Designing a minibinder against a VapC family toxin

The target is a VapC family toxin from a type II toxin-antitoxin system of unclassified Theionarchaea, possibly just one domain of it.

Target sequence: MDFVMDANVLGEACKNNEKAVELLSRIRNHQVIYCTEIFDEYKPLSKKRSCKNPRLIQEWLHDLITKSGYGKKIKINENINSCFRRLVKRRKFKRKDIIYINTAQKTNDKLLIAFEWHFRNADRCISELKIKRLDLENALDIM

Starting binder, 71 residues: NEEAQERLFSAYLDELDALFDRQRRRRRRVRRRYGRSRRQRRLLRALNEEKDREHDAKQRAYDAELARLAA

The predicted pose of the binder on its target:
Amino acid sequence: MDFVMDANVLGEACKNNEKAVELLSRIRNHQVIYCTEIFDEYKPLSKKRSCKNPRLIQEWLHDLITKSGYGKKIKINENINSCFRRLVKRRKFKRKDIIYINTAQKTNDKLLIAFEWHFRNADRCISELKIKRLDLENALDIM
Amino acid sequence: NEEAQERLFSAYLDELDALFDRQRRRRRRVRRRYGRSRRQRRLLRALNEEKDREHDAKQRAYDAELARLAA
């Protein structure tokens, strides 16, 4: 299965969230779709001083970008769907996170692992794009 | 050979740090200079496309270096 993963999963793994750590392990058997802007959000987590699992994050990122790894880099534009434009204007969704929506829309499976409050605010818009938003538990259930 | 791979990955990340920091500075300058306009949007899009191309080039270079170590 092809997944688009919010950087917050890495942030939770840094805090030793057991479901996030398990997800990072299981997703290695699937494919993570990302773009340059998404990787720009992943990269700082490998160097985060407060991270309780820095080696786990570093190894995960290394294996993501290797040729035989589970990552696939694609090019994504920053066009904003009209439904999301309203949410961004009202500050109910973050403009920088549109890239996750556009990336998921371009994948075969349209699976997005994201669970922060502003993604939940966008559930109607996400559903209209045929994207299935998953929290940690729901993602683990289908891996 | 594993130590060499770790050094290559660290160097790749450092190069990306420089790239992303430079691109953030250039985007800020464009936003300050041109205000919200068609020209600003066009320039910001061009900077994003350049960032994507440069990232691809650095990842290809990293892949090539990694392959040489495996040989």

The binder lays two helices across a site that includes the target's helical residues T36, E37, F39, D40, K43, K47, H62, I65 and T66, strand residues Y34 and K73, and loop residues K75 and E78. All structures and binding effects here are computed, not measured in a laboratory. Each round alters the running best and is compared with it.

1. The binder's D52, on helix 2, hydrogen-bonds to the target's T36, salt-bridges K73 and touches K75. Is D to N at position 52 harmful or helpful? Harmful, the prediction says. The variant cannot be placed reliably, but a negative charge probably suits a spot beside lysines.

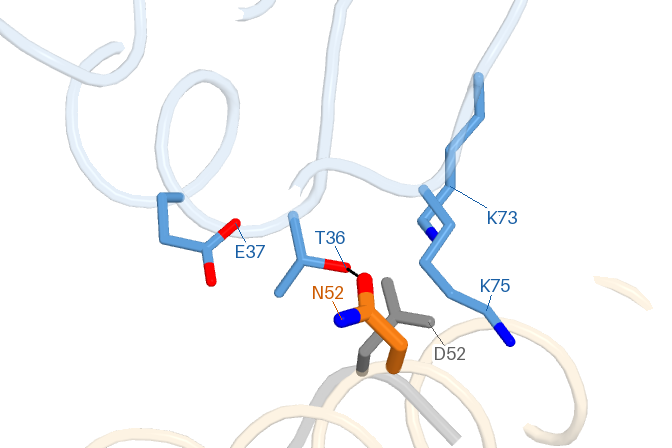
D to N at position 52 near T36, E37, K73 and K75, with the old side chain gray, the new one orange and target residues blue. Only one of the repeated predictions is pictured each time, with dashes for its possible hydrogen bonds; the text follows the consensus of the predictions, so the two can differ.

2. The binder's E6, on helix 1, only grazes the target's R55. Does E to R at position 6 make the association less stable? No, it is predicted to become more stable, and this becomes the running best. R6 finds no lasting partner and the binder's Y12 and Q59 lose contacts, so the interface does not explain the gain.

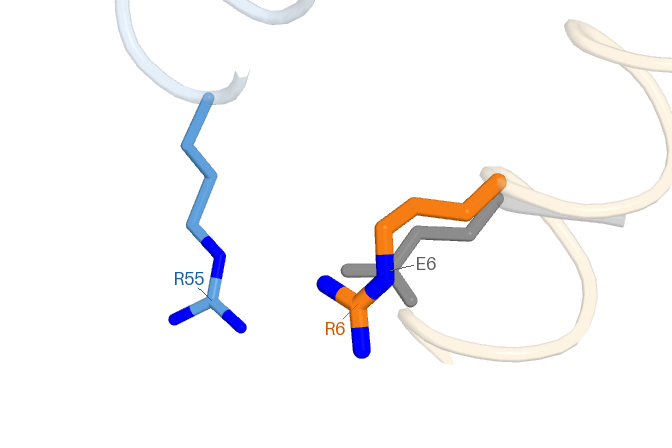
E to R at position 6, with the target's R55.

3. The binder's R24, on helix 1, salt-bridges the target's D40. Is R to N at position 24 expected to enhance or reduce affinity? To reduce it. Short, neutral asparagine makes no stable contact, and the binder's F20 slips off T36 and K43, suggesting that the bridge steadies its surroundings in this design.

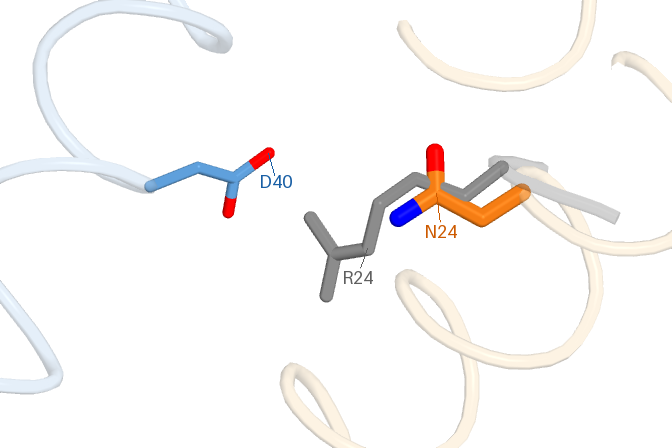
R to N at position 24, with the target's D40.

4. The binder's F20, on helix 1, rests against the target's T36, D40 and K43. With F to Y at position 20, is predicted binding stronger or weaker? Much weaker. Tyrosine hydrogen-bonds to the T36 backbone but leaves K43, and the binder's K51 stops lying against E37. The added hydroxyl may crowd a tight space.

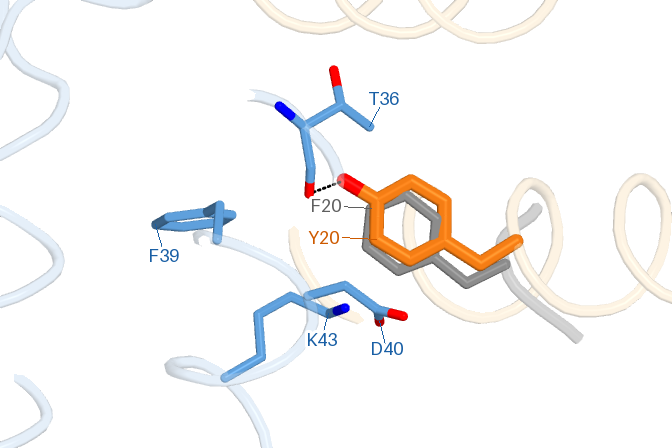
F to Y at position 20, with the target's T36, F39, D40 and K43.

5. The binder's R27, on helix 1, salt-bridges the target's E78. Would R to G at position 27 hurt the binder's grip? No, predicted binding holds about steady, and R27 stays. Glycine forfeits the bridge, which presumably contributes little.

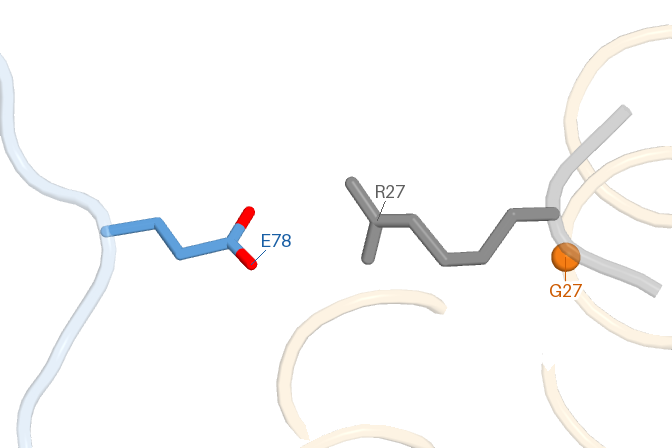
R to G at position 27, with the target's E78.

6. The binder's H55, on helix 2, sits against the target's T36, F39 and K73 and hydrogen-bonds to T36. Is H to Y at position 55 harmful or helpful? Harmful, by prediction. Tyrosine keeps those neighbors but loses the hydrogen bond, and the binder's D52 parts from K73 and K75. The larger ring probably fits less well.

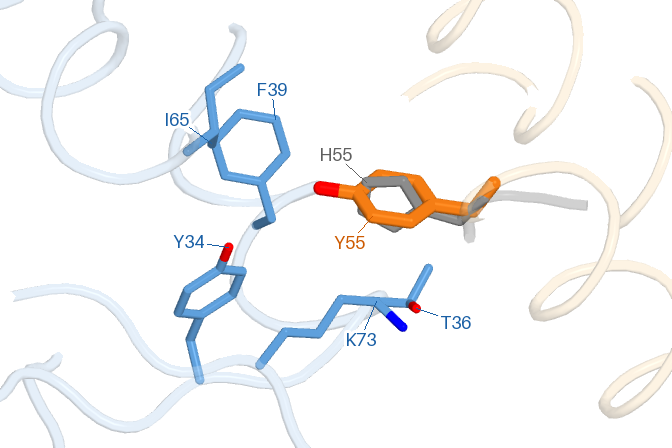
H to Y at position 55, with the target's Y34, T36, F39, I65 and K73.

7. The binder's K51, on helix 2, lies along the target's T36 and E37 and salt-bridges E37. Does K to H at position 51 destabilize the association? Yes, the modelled association is far less stable, with no dependable binding arrangement. Histidine likely lacks the reach and charge this acidic patch calls for.

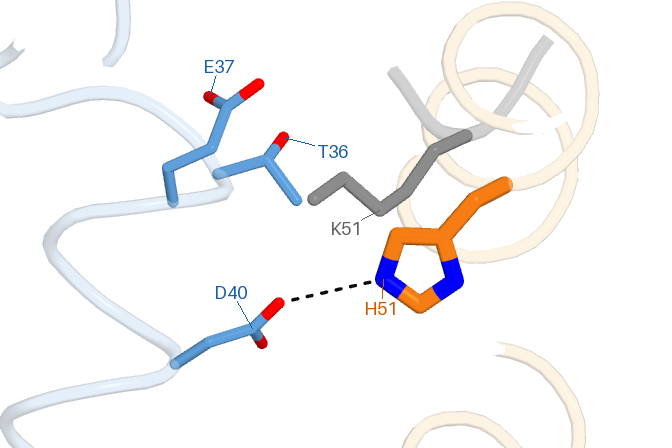
K to H at position 51, with the target's T36, E37 and D40.

8. On helix 2, the binder's E49 brushes the target's K75, while L66 has no consistent partner. Are E to D at position 49 and L to Y at position 66 together expected to enhance or reduce affinity? To enhance it, and both join the running best. D49 salt-bridges K75, and Y66 settles against the target's H62 and T66. Either the charge pairing or the broader ring could be responsible.

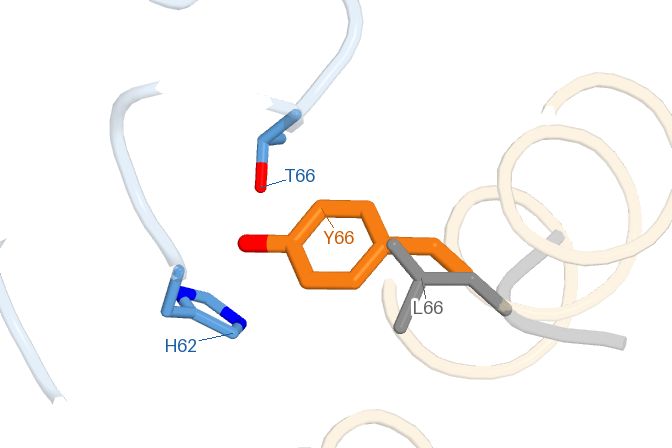
L to Y at position 66, with the target's H62 and T66.

9. The binder's F20 still meets the target's T36, D40 and K43. With F to L at position 20, is predicted binding stronger or weaker? Weaker. Leucine reaches only D40, and the binder's K51 switches its bridge from E37 to D40 as R24 lets go. Reduced coverage may be a cost in this setting.

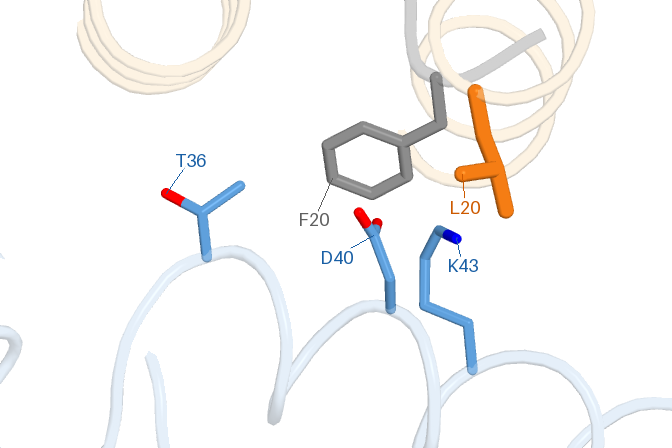
F to L at position 20, with the target's T36, D40 and K43.

10. The binder's Q59, on helix 2, hydrogen-bonds to the backbone of the target's I65. Would Q to F at position 59 hurt the grip? Yes, predicted binding weakens sharply. Phenylalanine touches I65 but cannot supply that bond, and the binder's F20 and R24 lose contacts, so its bulk may shift the whole binder.

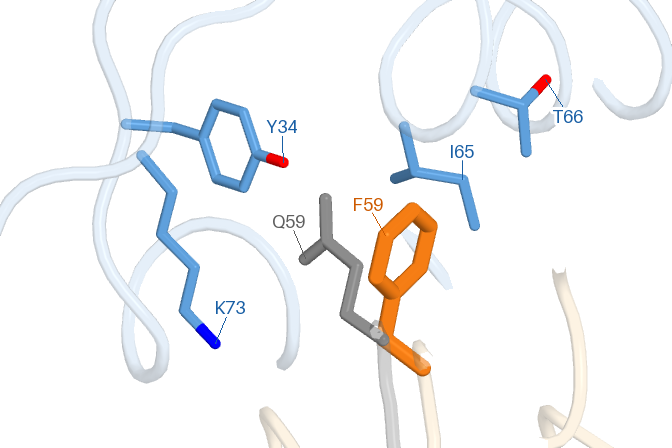
Q to F at position 59, with the target's Y34, I65, T66 and K73.

11. On helix 2, the binder's Y62 hydrogen-bonds to the target's H62 and leans on I65, while Y66 covers H62 and T66. Are Y to D at position 62 and Y to S at position 66 harmful or helpful? Very harmful, as modelled, leaving the binder's position uncertain. Losing both rings probably strips away useful packing, though the blame cannot be divided.

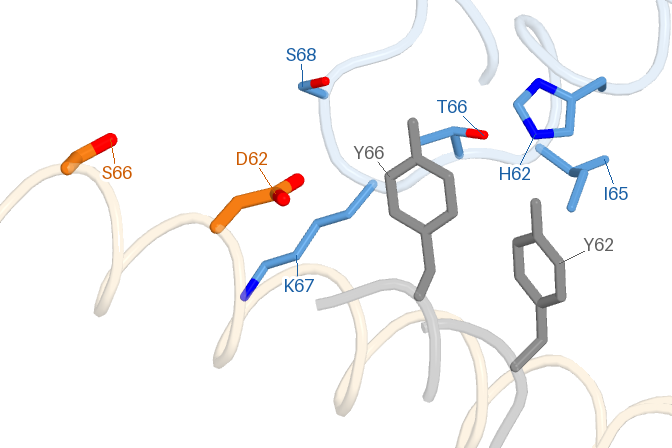
Y to D at position 62 and Y to S at position 66, overlaid on the earlier design's pose, with the target's H62, I65, T66, K67 and S68.

12. The binder's D49 salt-bridges the target's K75, and K51 meets T36 and E37. Do D to E at position 49 and K to A at position 51 destabilize the association? Yes, greatly, in the prediction, and no trustworthy placement emerges. Round 7 makes the lost lysine the likelier cause, but neither substitution is tested alone.

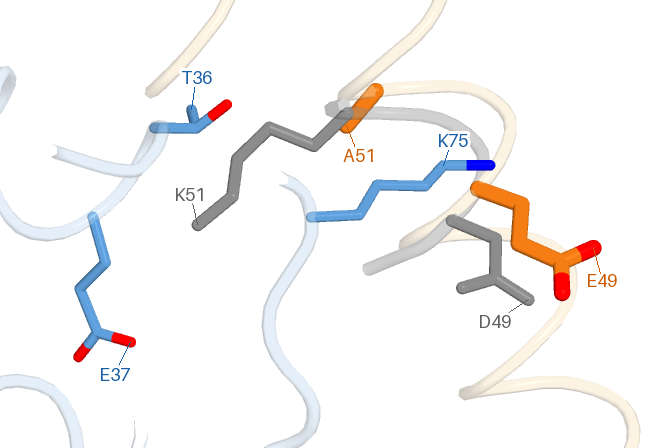
K to A at position 51 and D to E at position 49, with the target's T36, E37 and K75.

13. The binder's D56, on helix 2, salt-bridges the target's K73. Is D to N at position 56 expected to enhance or reduce affinity? Neither, so D56 stays. Asparagine hydrogen-bonds to K73, which seems to serve about as well.

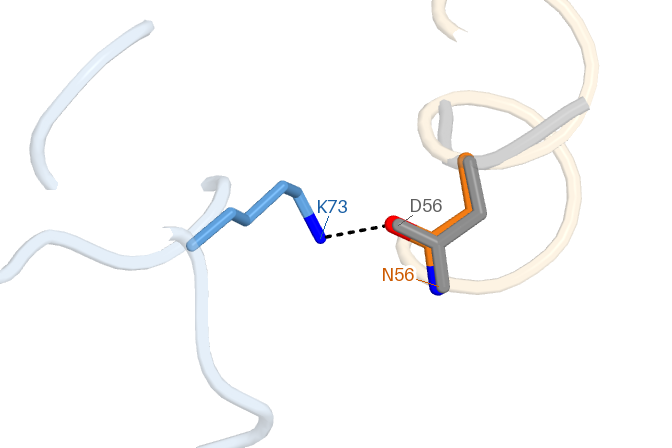
D to N at position 56, with the target's K73.

14. The binder's R27 still pairs with the target's E78. With R to M at position 27, is predicted binding stronger or weaker? About equal, and the substitution is dropped. Like glycine, methionine makes no lasting contact, again suggesting a dispensable bridge.

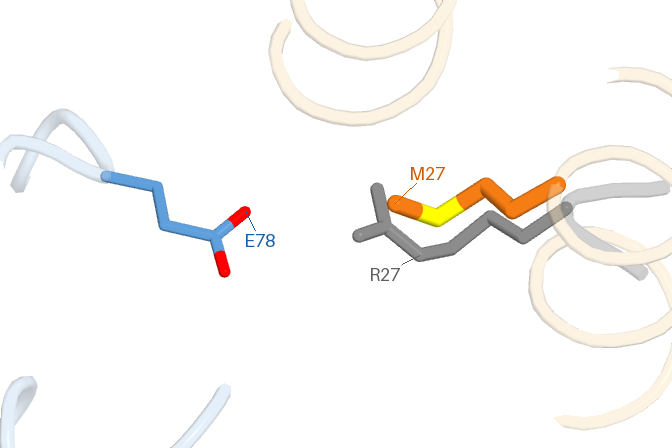
R to M at position 27, with the target's E78.

15. The binder's F20 contacts the target's T36, D40 and K43, and D56 pairs with K73. Would F to Y at position 20 with D to S at position 56 hurt the grip? Yes, predicted binding falls steeply, and the binder has no clear placement. Tyrosine alone was costly in round 4, so serine's share is unknown.

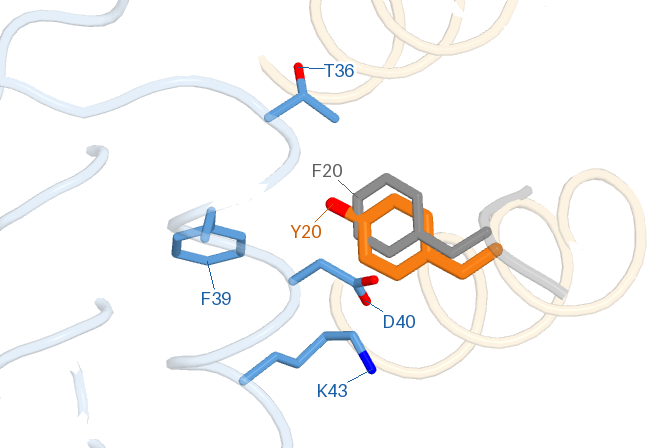
F to Y at position 20, with the target's T36, F39, D40 and K43.

16. The binder's D63, on helix 2, skims the target's I65 and K67. Is D to I at position 63 harmful or helpful? Helpful, by prediction, giving a new running best. Isoleucine itself only grazes I65, but the binder's Q59 now nestles against I65 and Y62 against H62. Removing a charge beside a hydrophobic residue may let these neighbors settle.

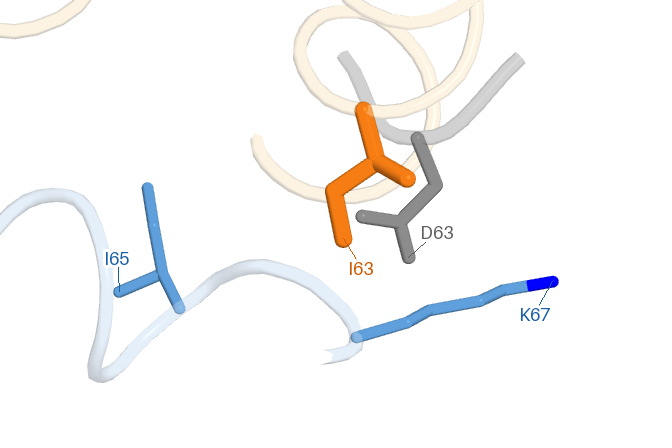
D to I at position 63, with the target's I65 and K67.

17. The binder's D17, on helix 1, salt-bridges the target's K43 and K47. Does D to V at position 17 destabilize the association? Yes, the computed association is far less stable. Valine touches K43 without offsetting either charge, and the binder's R24, D52 and H55 lose polar contacts. New hydrogen bonds from its S10 to K47 apparently cannot compensate.

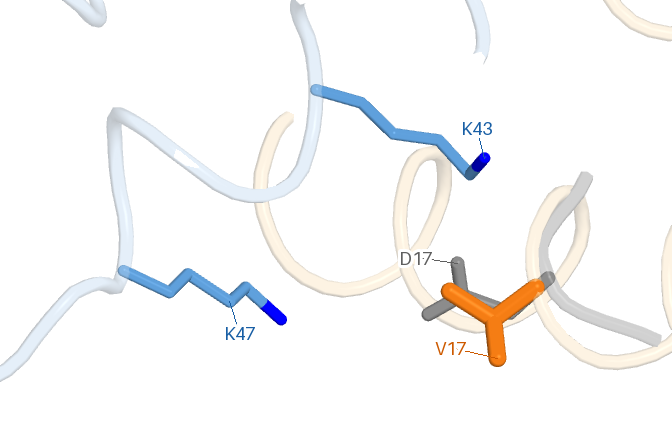
D to V at position 17, with the target's K43 and K47.

18. The binder's F20 lies against the target's T36, D40 and K43, now with I63 in place. Is F to L at position 20 expected to enhance or reduce affinity? To enhance it, and leucine is kept. L20 touches only D40, the binder's K51 replaces R24 as D40's partner, and D52 moves its bridge from K73 to K75. Much of this also happened in round 9, so the contacts do not explain the reversal. Only position 63 differs, suggesting that leucine's value depends on the rest of the binder.

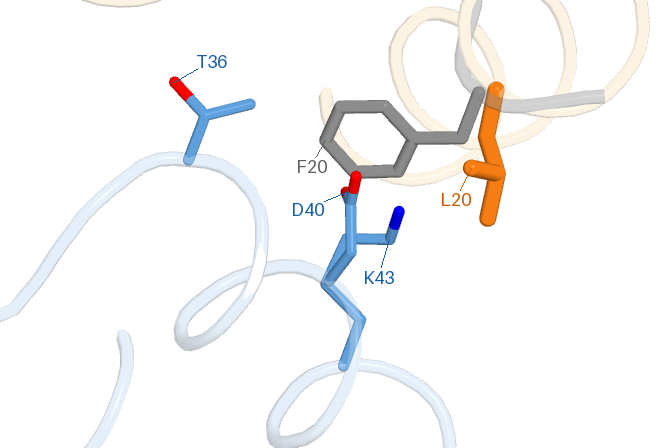
F to L at position 20, with the target's T36, D40 and K43.

The overall best comes from round 18 and carries R6, L20, D49, I63 and Y66. Its interface is confidently modelled, and it is predicted to bind far better than the start.

Final binder: NEEAQRRLFSAYLDELDALLDRQRRRRRRVRRRYGRSRRQRRLLRALNDEKDREHDAKQRAYIAEYARLAA

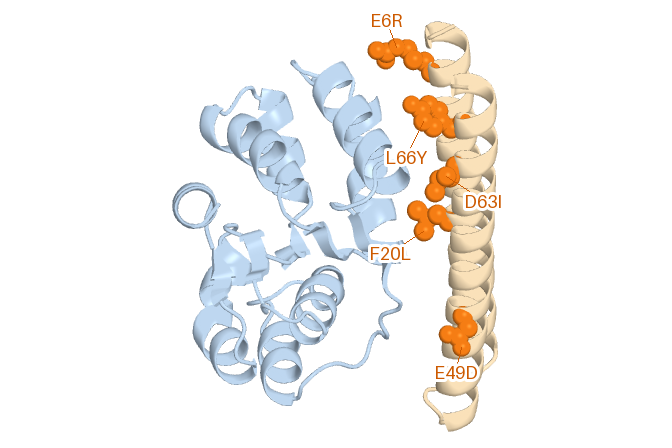
The final complex, with the target pale blue, the binder pale orange and side chains that differ from the start as orange spheres.

What does this target want from a binder? The predictions favor matched charges: an acid at binder position 17 facing the target's K43 and K47, aspartate at 52 near K73 and K75, and lysine at 51 facing E37 and D40. R24 helped while F20 was present, whereas position 27 is forgiving and 56 tolerates asparagine.

They also favor histidine at 55 against the target's T36 and F39, glutamine at 59, and tyrosines at 62 and 66 with isoleucine at 63 around the target's H62, I65 and T66. Y66 and D49 are supported only as a pair, and R6 for no evident reason. Position 20 prefers a nonpolar side chain, phenylalanine or leucine depending on context. The predictions argue against tyrosine at 20 or 55, phenylalanine at 59, removing both rings at 62 and 66, and losing the charge at 17, 51 or 52.